The binder covered a stretch of β-sheet on a YceI family protein from Micrococcaceae, where exposed hydrophobic side chains lay among acidic residues and arginines. All structures and outcomes here were predicted by a structural model, and none was checked by experiment.

Target sequence: MTQLDPAYAGTWRFDPGHTRIGFNARHAMVTKVRGAFNEVEGTVHIDAEDMGKCSVEMTVKVASVDTRNADRDQHLRTNDFFDAPKYPNIVFRSTRIDQVDENSFIVNGELTIKETTREIAVPLEFTGVETDPFGNLRAGFEGSRRIDRREYGVSWNKALDSGGVLVSERVLLEFEISAIKDAKGGAGAA

Starting nanobody (VHH): QVQLQESGGGLVQAGGSLRLSCAASGIIDEDTIWAWYRQTPGKQRERIAIITITGRINYVDSVKGRFTISRDDAKNTMYLQMNSLIPEDTAVYYCNLFQFNDRSVERFWGRGTQVTVSS

The two are predicted to dock like this:
Amino acid sequence: MTQLDPAYAGTWRFDPGHTRIGFNARHAMVTKVRGAFNEVEGTVHIDAEDMGKCSVEMTVKVASVDTRNADRDQHLRTNDFFDAPKYPNIVFRSTRIDQVDENSFIVNGELTIKETTREIAVPLEFTGVETDPFGNLRAGFEGSRRIDRREYGVSWNKALDSGGVLVSERVLLEFEISAIKDAKGGAGAA
Amino acid sequence: QVQLQESGGGLVQAGGSLRLSCAASGIIDEDTIWAWYRQTPGKQRERIAIITITGRINYVDSVKGRFTISRDDAKNTMYLQMNSLIPEDTAVYYCNLFQFNDRSVERFWGRGTQVTVSS
């Protein structure tokens, strides 16, 4: 008998200050390019009795891409890659969440990058729940999953010279999520 | 189609060690999660160790410090080194693999191997 604690039922929101939505690309010469999207928002709905009513939605701002290299970040924002002015958001919306162990979930959903929406299964491990020093009920999740960026139209990969460095077409998505449970709405400003 | 085969189980005295292996056959995708589970009679199956897609490793408290999970990608084989065994470790040990592809996830189980720890 697997049950979620009823105290966790309700709406949870990603804490953007403690959430990392990142990516990791490989180059054939073992050089890695790592980055993240610094502006993220997300919502988790938990139903303690029916996992089929649970949901996750997430949006990141493409312009917030940060690989610690300003020239690369600007190139990523162009229509060679994300085309951030035309497609400012990357969006994920869950379609099914399966609990496969006490602390393990597979979140199936639709990932939209640019004009392409595709289904993806994302494994997440629940890392714990605590009341933080500010009185918020806070939960942690971690996970990762590779995608092929070409399937989303993010396909620039020409080397200008034979020794040039290419970002891999298979990209590891990395998720470190900190979520805070909503207080009840309508209580007024505190 | 992936098939998993455990080996290395058997009878061992308390305080002893065993090394379990789980060999996978078939095509293994890039994104996998490997885990060891165990089940004692009359109880639910328990995950005791996991290697995530990024290679992070977690253990349940009851085996932490005594068991070590590892994998050898060249051989498509996962291992469980079990030290300082106690009678409470007696169980059938199962290999578990999640494999992620474009639109689905597949979960595979081995047939299990018996570990018996005598006092």
């Amino acid at each position: 008998m697997t049950q979620l604690d009823p105290a966790y039922a309700g709406t949870w929101r990603f804490d953007p200050g403690h959430t990392r939505i990142g990516f990791n690309a490989r180059h054939a010469m073992v050089t890695k390019v790592r980055g993240a999207f610094n502006e993220v928002e997300g919502t988790v709905h938990i139903d303690a009795e029916d996992m089929g009513k649970c949901s996750v939605e997430m949006t990141v701002k493409v312009a917030s891409v940060d690989t610690r290299n300003a020239d690369r970040d600007q190139h990523l924002r162009t229509n060679d890659f994300f085309d951030a002015p035309k497609y400012p958001n990357i969006v994920f919306r869950s379609t099914r969440i399966d609990q496969v162990d006490e602390n393990s979930f597979i979140v199936n959903g639709e990932l939209t990058i640019k004009e392409t929406t595709r289904e993806i299964a994302v494994p997440l491990e629940f890392t714990g729940v605590e009341t933080d020093p500010f009185g918020n009920l806070r939960a942690g999740f971690e996970g990762s999953r590779r995608i092929d960026r070409r399937e989303y139209g993010v396909s620039w990969n020409k080397a200008l010279d034979s020794g040039g460095v290419l970002v891999s077409e298979r990209v590891l998505l990395e998720f470190e999520i900190s979520a805070i449970k909503d207080a009840k709405g309508g209580a007024g400003a505190a | 189609q992936v098939q998993l085969q455990e080996s290395g189980g058997g009878l061992v005295q308390a305080g002893g060690s065993l090394r379990l292996s789980c060999a996978a056959s078939g095509i293994i995708d890039e994104d996998t999660i490997w885990a060891w589970y165990r089940q004692t009679p009359g109880k639910q199956r328990e995950r005791i160790a996991i290697i995530t897609i990024t290679g992070r490793i977690n253990y349940v408290d009851s085996v932490k410090g005594r068991f070590t999970i590892s994998r050898d990608d060249a051989k498509n084989t996962m291992y469980l080194q079990m030290n300082s065994l106690i009678p409470e470790d007696t169980a059938v040990y199962y290999c578990n693999l999640f494999q992620f592809n474009d639109r689905s996830v597949e979960r595979f189980w081995g047939r299990g191997t018996q570990v018996t720890v005598s006092s």

Numbering runs sequentially along each chain and follows no antibody scheme. All swaps were in the binder. Each variant was built on and compared with the reference, meaning the best design so far, initially the starting nanobody.

The first variant was R56Q/N101D. In CDR2, R56 had formed salt bridges with target E142 and E176, while in CDR3 the backbone of N101 hydrogen-bonded to target R145. By the model, this variant was far less likely to bind, and it could not be placed reliably. Glutamine cannot form those salt bridges, though either swap could have contributed.

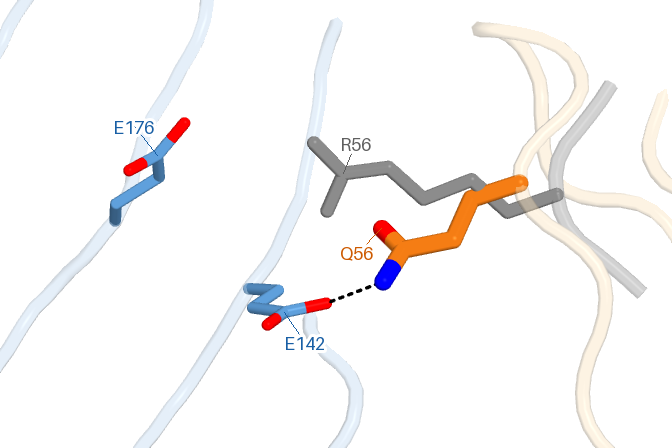
R56Q beside target E142 and E176, with the old side chain gray, the new one orange and target residues blue. Dashes in these pictures mark polar contacts in a single prediction; the text goes by what most predictions agree on, which may be fewer bonds.

Next, N101D was tested alone, at the same backbone contact with target R145. Binding was predicted to be less likely. The hydrogen bond survived, and the salt bridge to target R170 passed from binder E30 to D31. The extra negative charge may have been unwelcome beside binder D102, already near target E151. The drop was smaller than with the pair, suggesting that R56 mattered too.

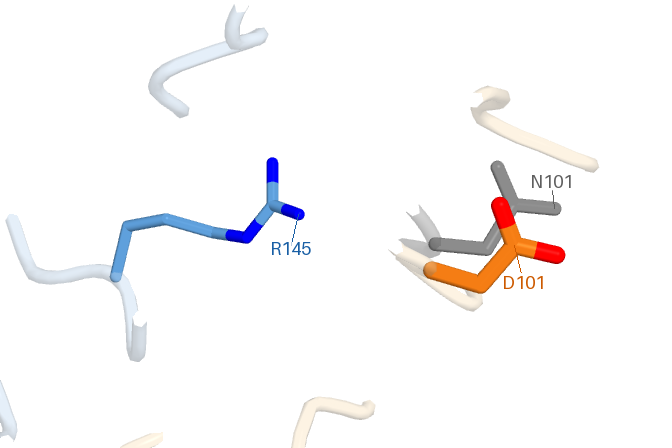
N101D with target R145.

D31G/R56Y/F100L touched all three CDRs. D31 had paired with target R145 and R146, R56 with E142 and E176, and F100 had rested against target I106, A121, P123 and R145. The model rated binding far less likely and found no dependable pose. Salt bridges and an aromatic ring had been removed together, so no single loss could be blamed.

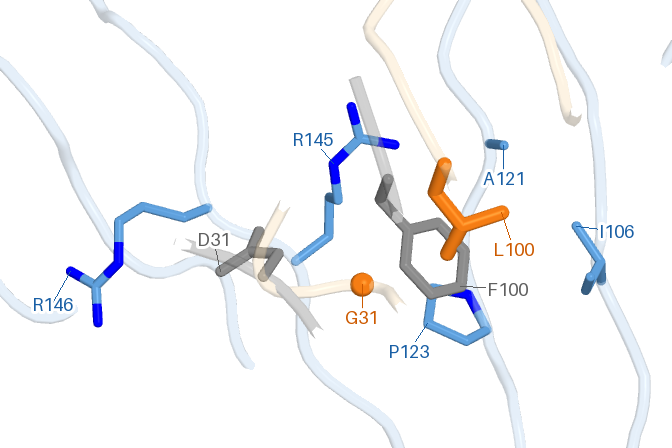
F100L and D31G among target I106, A121, P123, R145 and R146.

In E30P/R103G/R107Y, CDR1's E30 had bridged to target R146 and R170. In CDR3, R103 had no lasting contact, and R107 hydrogen-bonded to the backbone of target V100. The predicted chance of binding fell sharply, leaving no trustworthy complex. Losing E30's charge pairing was one plausible cause.

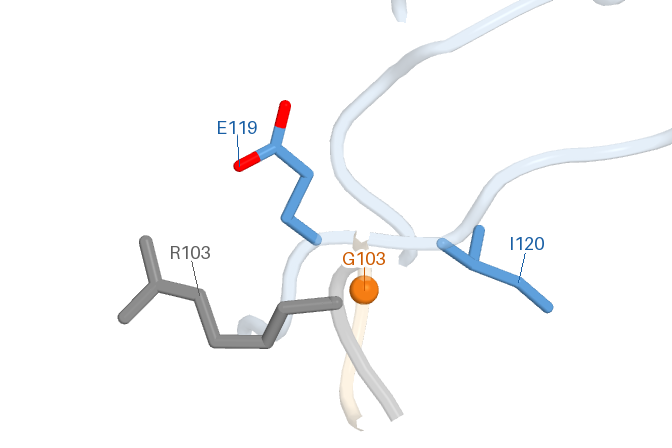
R103G near target E119 and I120.

F100I/N101A/R103V changed CDR3's hydrophobic contact at F100, the backbone partner of target R145 at N101, and the unengaged R103. This too was much less likely to bind in the model, with no settled placement. Isoleucine may have covered the target's I106/A121/P123 patch poorly, but it was not tested separately.

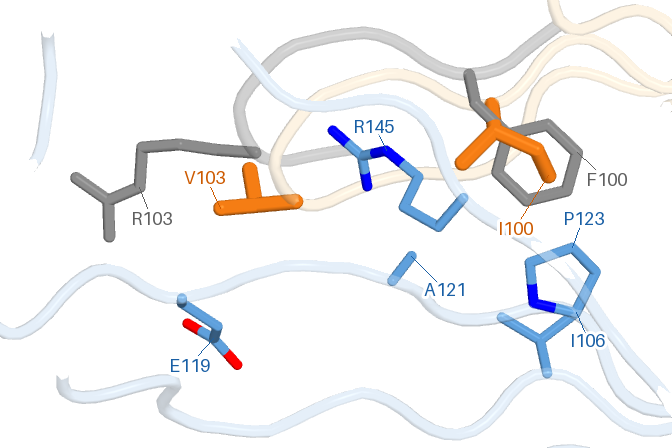
F100I and R103V with target I106, E119, A121, P123 and R145.

I53Y/F100Y put tyrosines at two positions that had lain against target P123, one in CDR2 and one in CDR3. Binding became far less likely by the model, which offered no credible pose. Added bulk at 53 or a poorly accommodated hydroxyl at 100 could have been responsible.

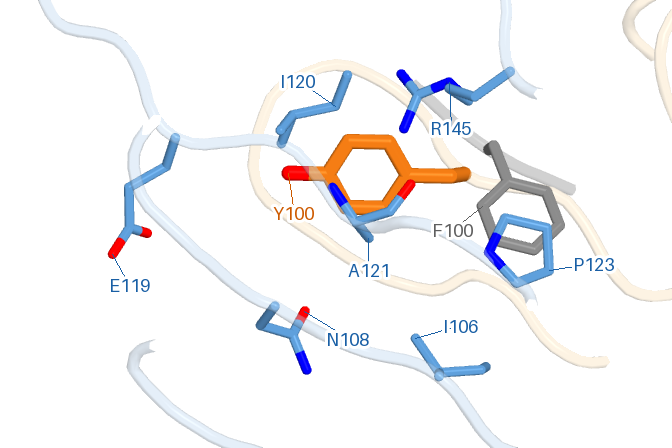
F100Y, with the variant laid onto the earlier design's pose, among target I106, N108, E119, I120, A121, P123 and R145.

N58R replaced a CDR2 residue that had no persistent target contact. The model judged it more likely to bind, and it became the reference. R58 formed a salt bridge with target E142, so a long, positive side chain apparently made use of an acidic patch that asparagine had not engaged. Elsewhere, binder Y37 traded packing against target D101 for a hydrogen bond, and R107 lost its bond to target V100.

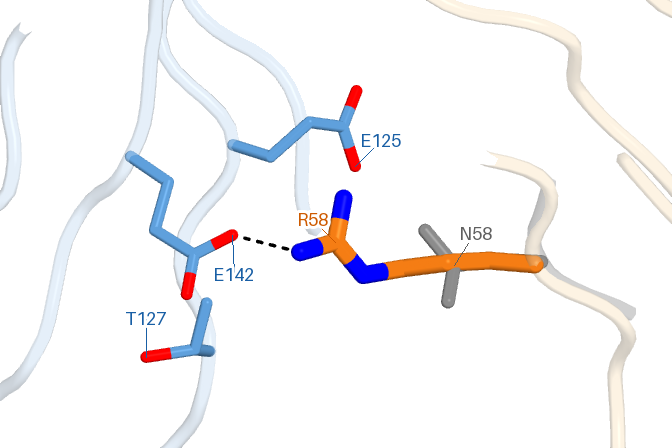
N58R with target E125, T127 and E142.

Then came D31N/D102G/R103P. D31 had formed salt bridges with target R145 and R146, D102 had paired with target R170 while sitting near the like charge of E151, and R103 had been unengaged. Predicted binding grew more likely, and all three swaps were carried forward.

N31 gave up the salt bridges but lay against both arginines and kept the hydrogen bond to the R146 backbone. G102's backbone bonded to target A121 and R145, while P103 bonded through its backbone to target N108 and lay against E119. Binder V105 also reached target I106. Glycine's freedom and proline's rigidity may have settled CDR3 against the sheet, with less repulsion from E151, although individual credit could not be assigned.

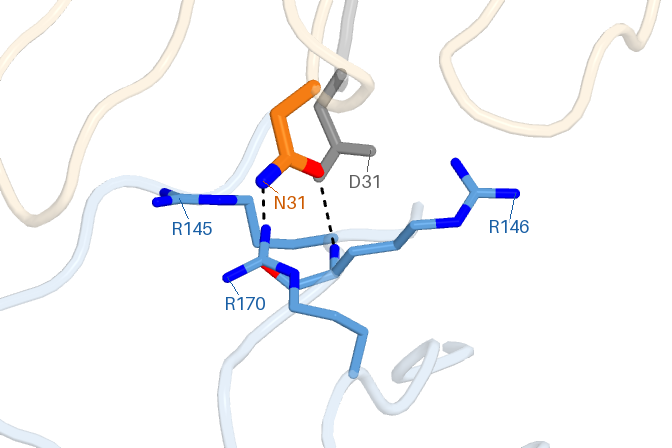
D31N with target R145, R146 and R170.

N31P altered the CDR1 residue that lay against target R145 and R146 and bonded to the latter's backbone. By the model, it was less likely to bind. P31 touched target S144 and R145 in a shifted pose, and binder E30 lost its salt bridges to R146 and R170. Proline cannot donate a hydrogen bond and restricts the backbone, which probably pulled this loop away from R146.

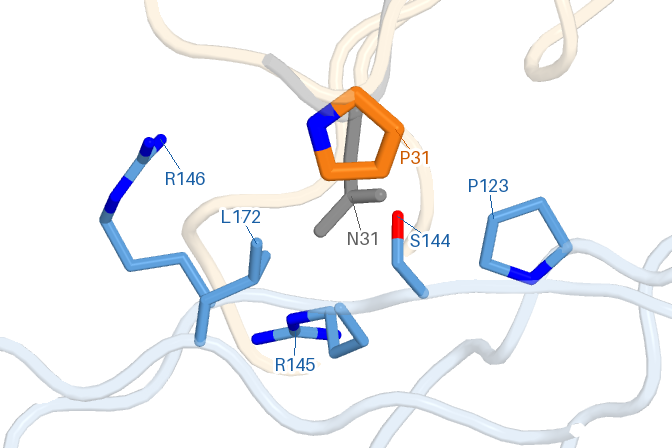
N31P, with the old binder laid onto the new pose, among target P123, S144, R145, R146 and L172.

G102E/P103T/V105L reworked CDR3, where G102 had bonded to target A121 and R145, P103 had met N108 and E119, and V105 had touched I106. The variant was far less likely to bind according to the model, and its position was unresolved. Glutamate may have restored repulsion from target E151, or the combined swaps may have reshaped the loop.

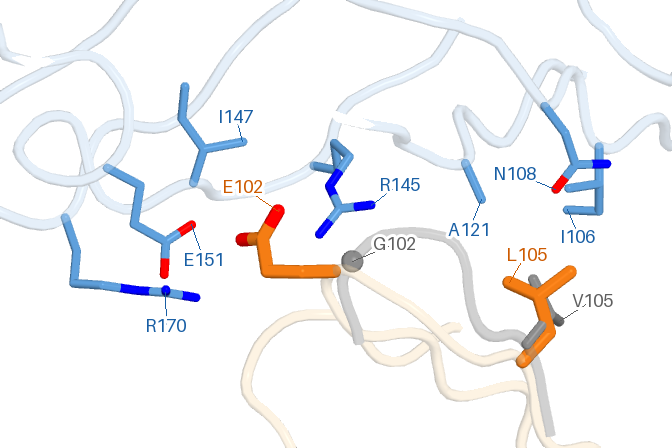
G102E and V105L with target I106, N108, A121, R145, I147, E151 and R170.

I53F changed a CDR2 side chain nestled against target P123 and R145. Its modelled likelihood of binding dropped steeply. The binder shifted, with F53 now touching target S104, P123, L124 and E125, and CDR1's contacts rearranged. The ring was probably too large for the original spot, consistent with the earlier variant containing I53Y.

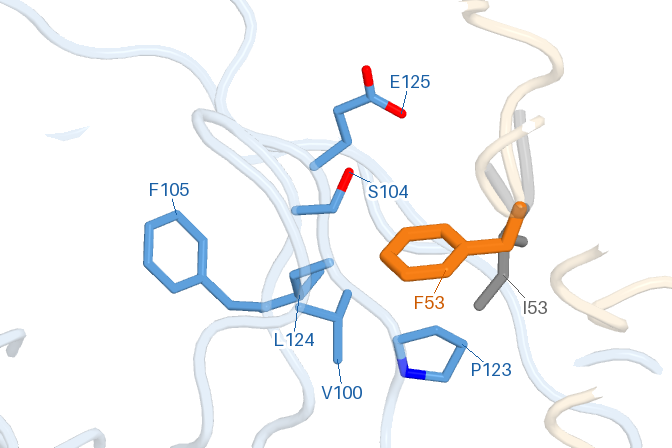
I53F, with the old binder laid onto the new pose, among target V100, S104, F105, P123, L124 and E125.

In T52M/T54N, also in CDR2, T52 had made no regular contact and T54 had touched target L172. This pair was more likely to bind by the model and became the reference. M52 lay against target E125 and E142. N54 kept the L172 contact and added hydrogen bonds to target E174 and, through its backbone, S144. Longer reach at 52 and an amide at 54 plausibly fitted CDR2 more closely to the sheet, though neither was tested alone.

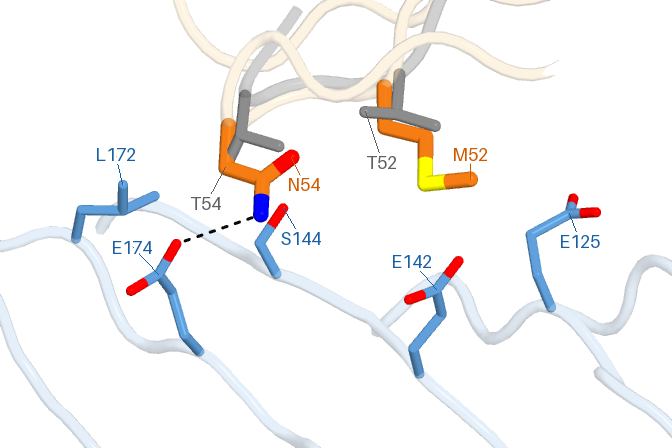
T54N and T52M with target E125, E142, S144, L172 and E174.

T32V/M52L/S104T changed the contact with target E125 and E142 at M52, along with binder T32 and S104, both clear of the target. The model found it about as likely to bind, and the reference stayed. L52 touched the same glutamates and the other two remained unengaged, suggesting that leucine could stand in for methionine.

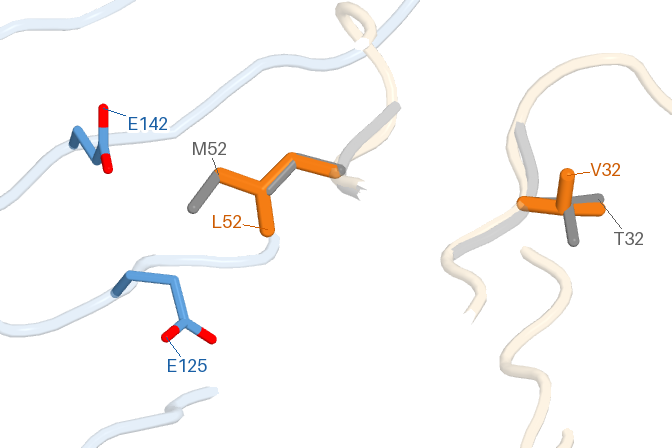
M52L and T32V with target E125 and E142.

N31W/G102Q/R107I replaced residues that had hydrogen-bonded to the target backbone at R146, A121 and V100, respectively. Binding was much less likely in the prediction, and no convincing pose emerged. Larger side chains at 31 and 102 may have crowded these close approaches, but the cause was not isolated.

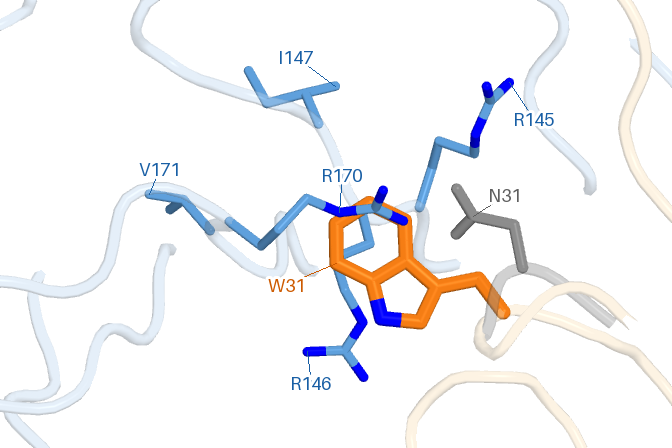
N31W, with the variant laid onto the earlier design's pose, among target R145, R146, I147, R170 and V171.

In N54R/P103S, N54 had contacted target S144, L172 and E174, and P103 had met target N108 and E119. The model made this variant less likely to bind. R54 gained salt bridges with target E142, E174 and E176 but left L172, while S103 kept proline's contacts and added target I120. The new contacts did not explain the decline. Lost packing on L172, crowding beside binder R56 and R58, or a looser CDR3 might have outweighed them.

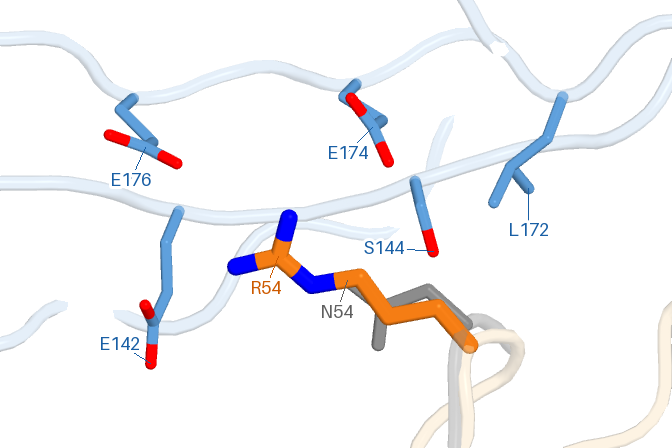
N54R with target E142, S144, L172, E174 and E176.

The best design overall carried D31N/T52M/T54N/N58R/D102G/R103P. By the model, it was far more likely to bind than the starting nanobody, and its interface was predicted with confidence.

Final sequence: QVQLQESGGGLVQAGGSLRLSCAASGIIDENTIWAWYRQTPGKQRERIAIIMINGRIRYVDSVKGRFTISRDDAKNTMYLQMNSLIPEDTAVYYCNLFQFNGPSVERFWGRGTQVTVSS

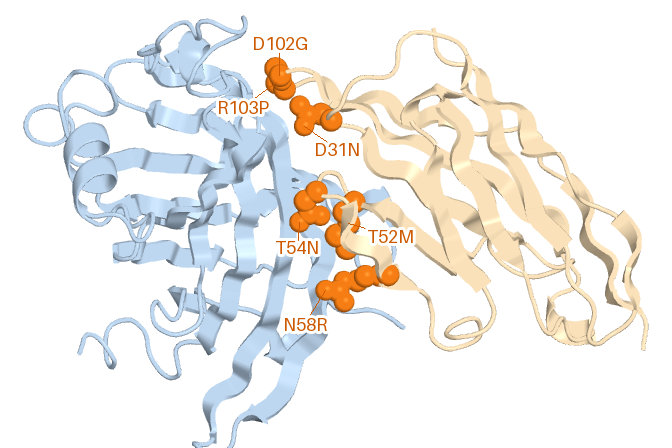
The whole final complex, with the target pale blue, the binder pale orange and side chains that differ from the start as orange spheres.

For this target, the predictions favored a hydrophobic core of binder I33, I53, F98, F100 and V105 over target V100, I106, A121 and P123. Arginines at binder 56 and 58 suited the target's E142/E176 patch, while acidic D29 and E30 met target R170 and R146. Framework Y37 and R47 held the edge at target D101, S104 and E125. Close to the sheet, the model preferred hydrogen-bonding asparagines at binder 31 and 54, methionine or leucine at 52, and glycine followed by proline at 102 and 103.

The clearest things to avoid, by the same predictions, were an aromatic ring at binder 53, proline at 31 and aspartate at 101. Every variant replacing R56, F100 or G102 also fared much worse, though always alongside other swaps. Extra salt bridges did not guarantee a better prediction, and charge appeared most useful where it left packing and backbone hydrogen bonds largely intact.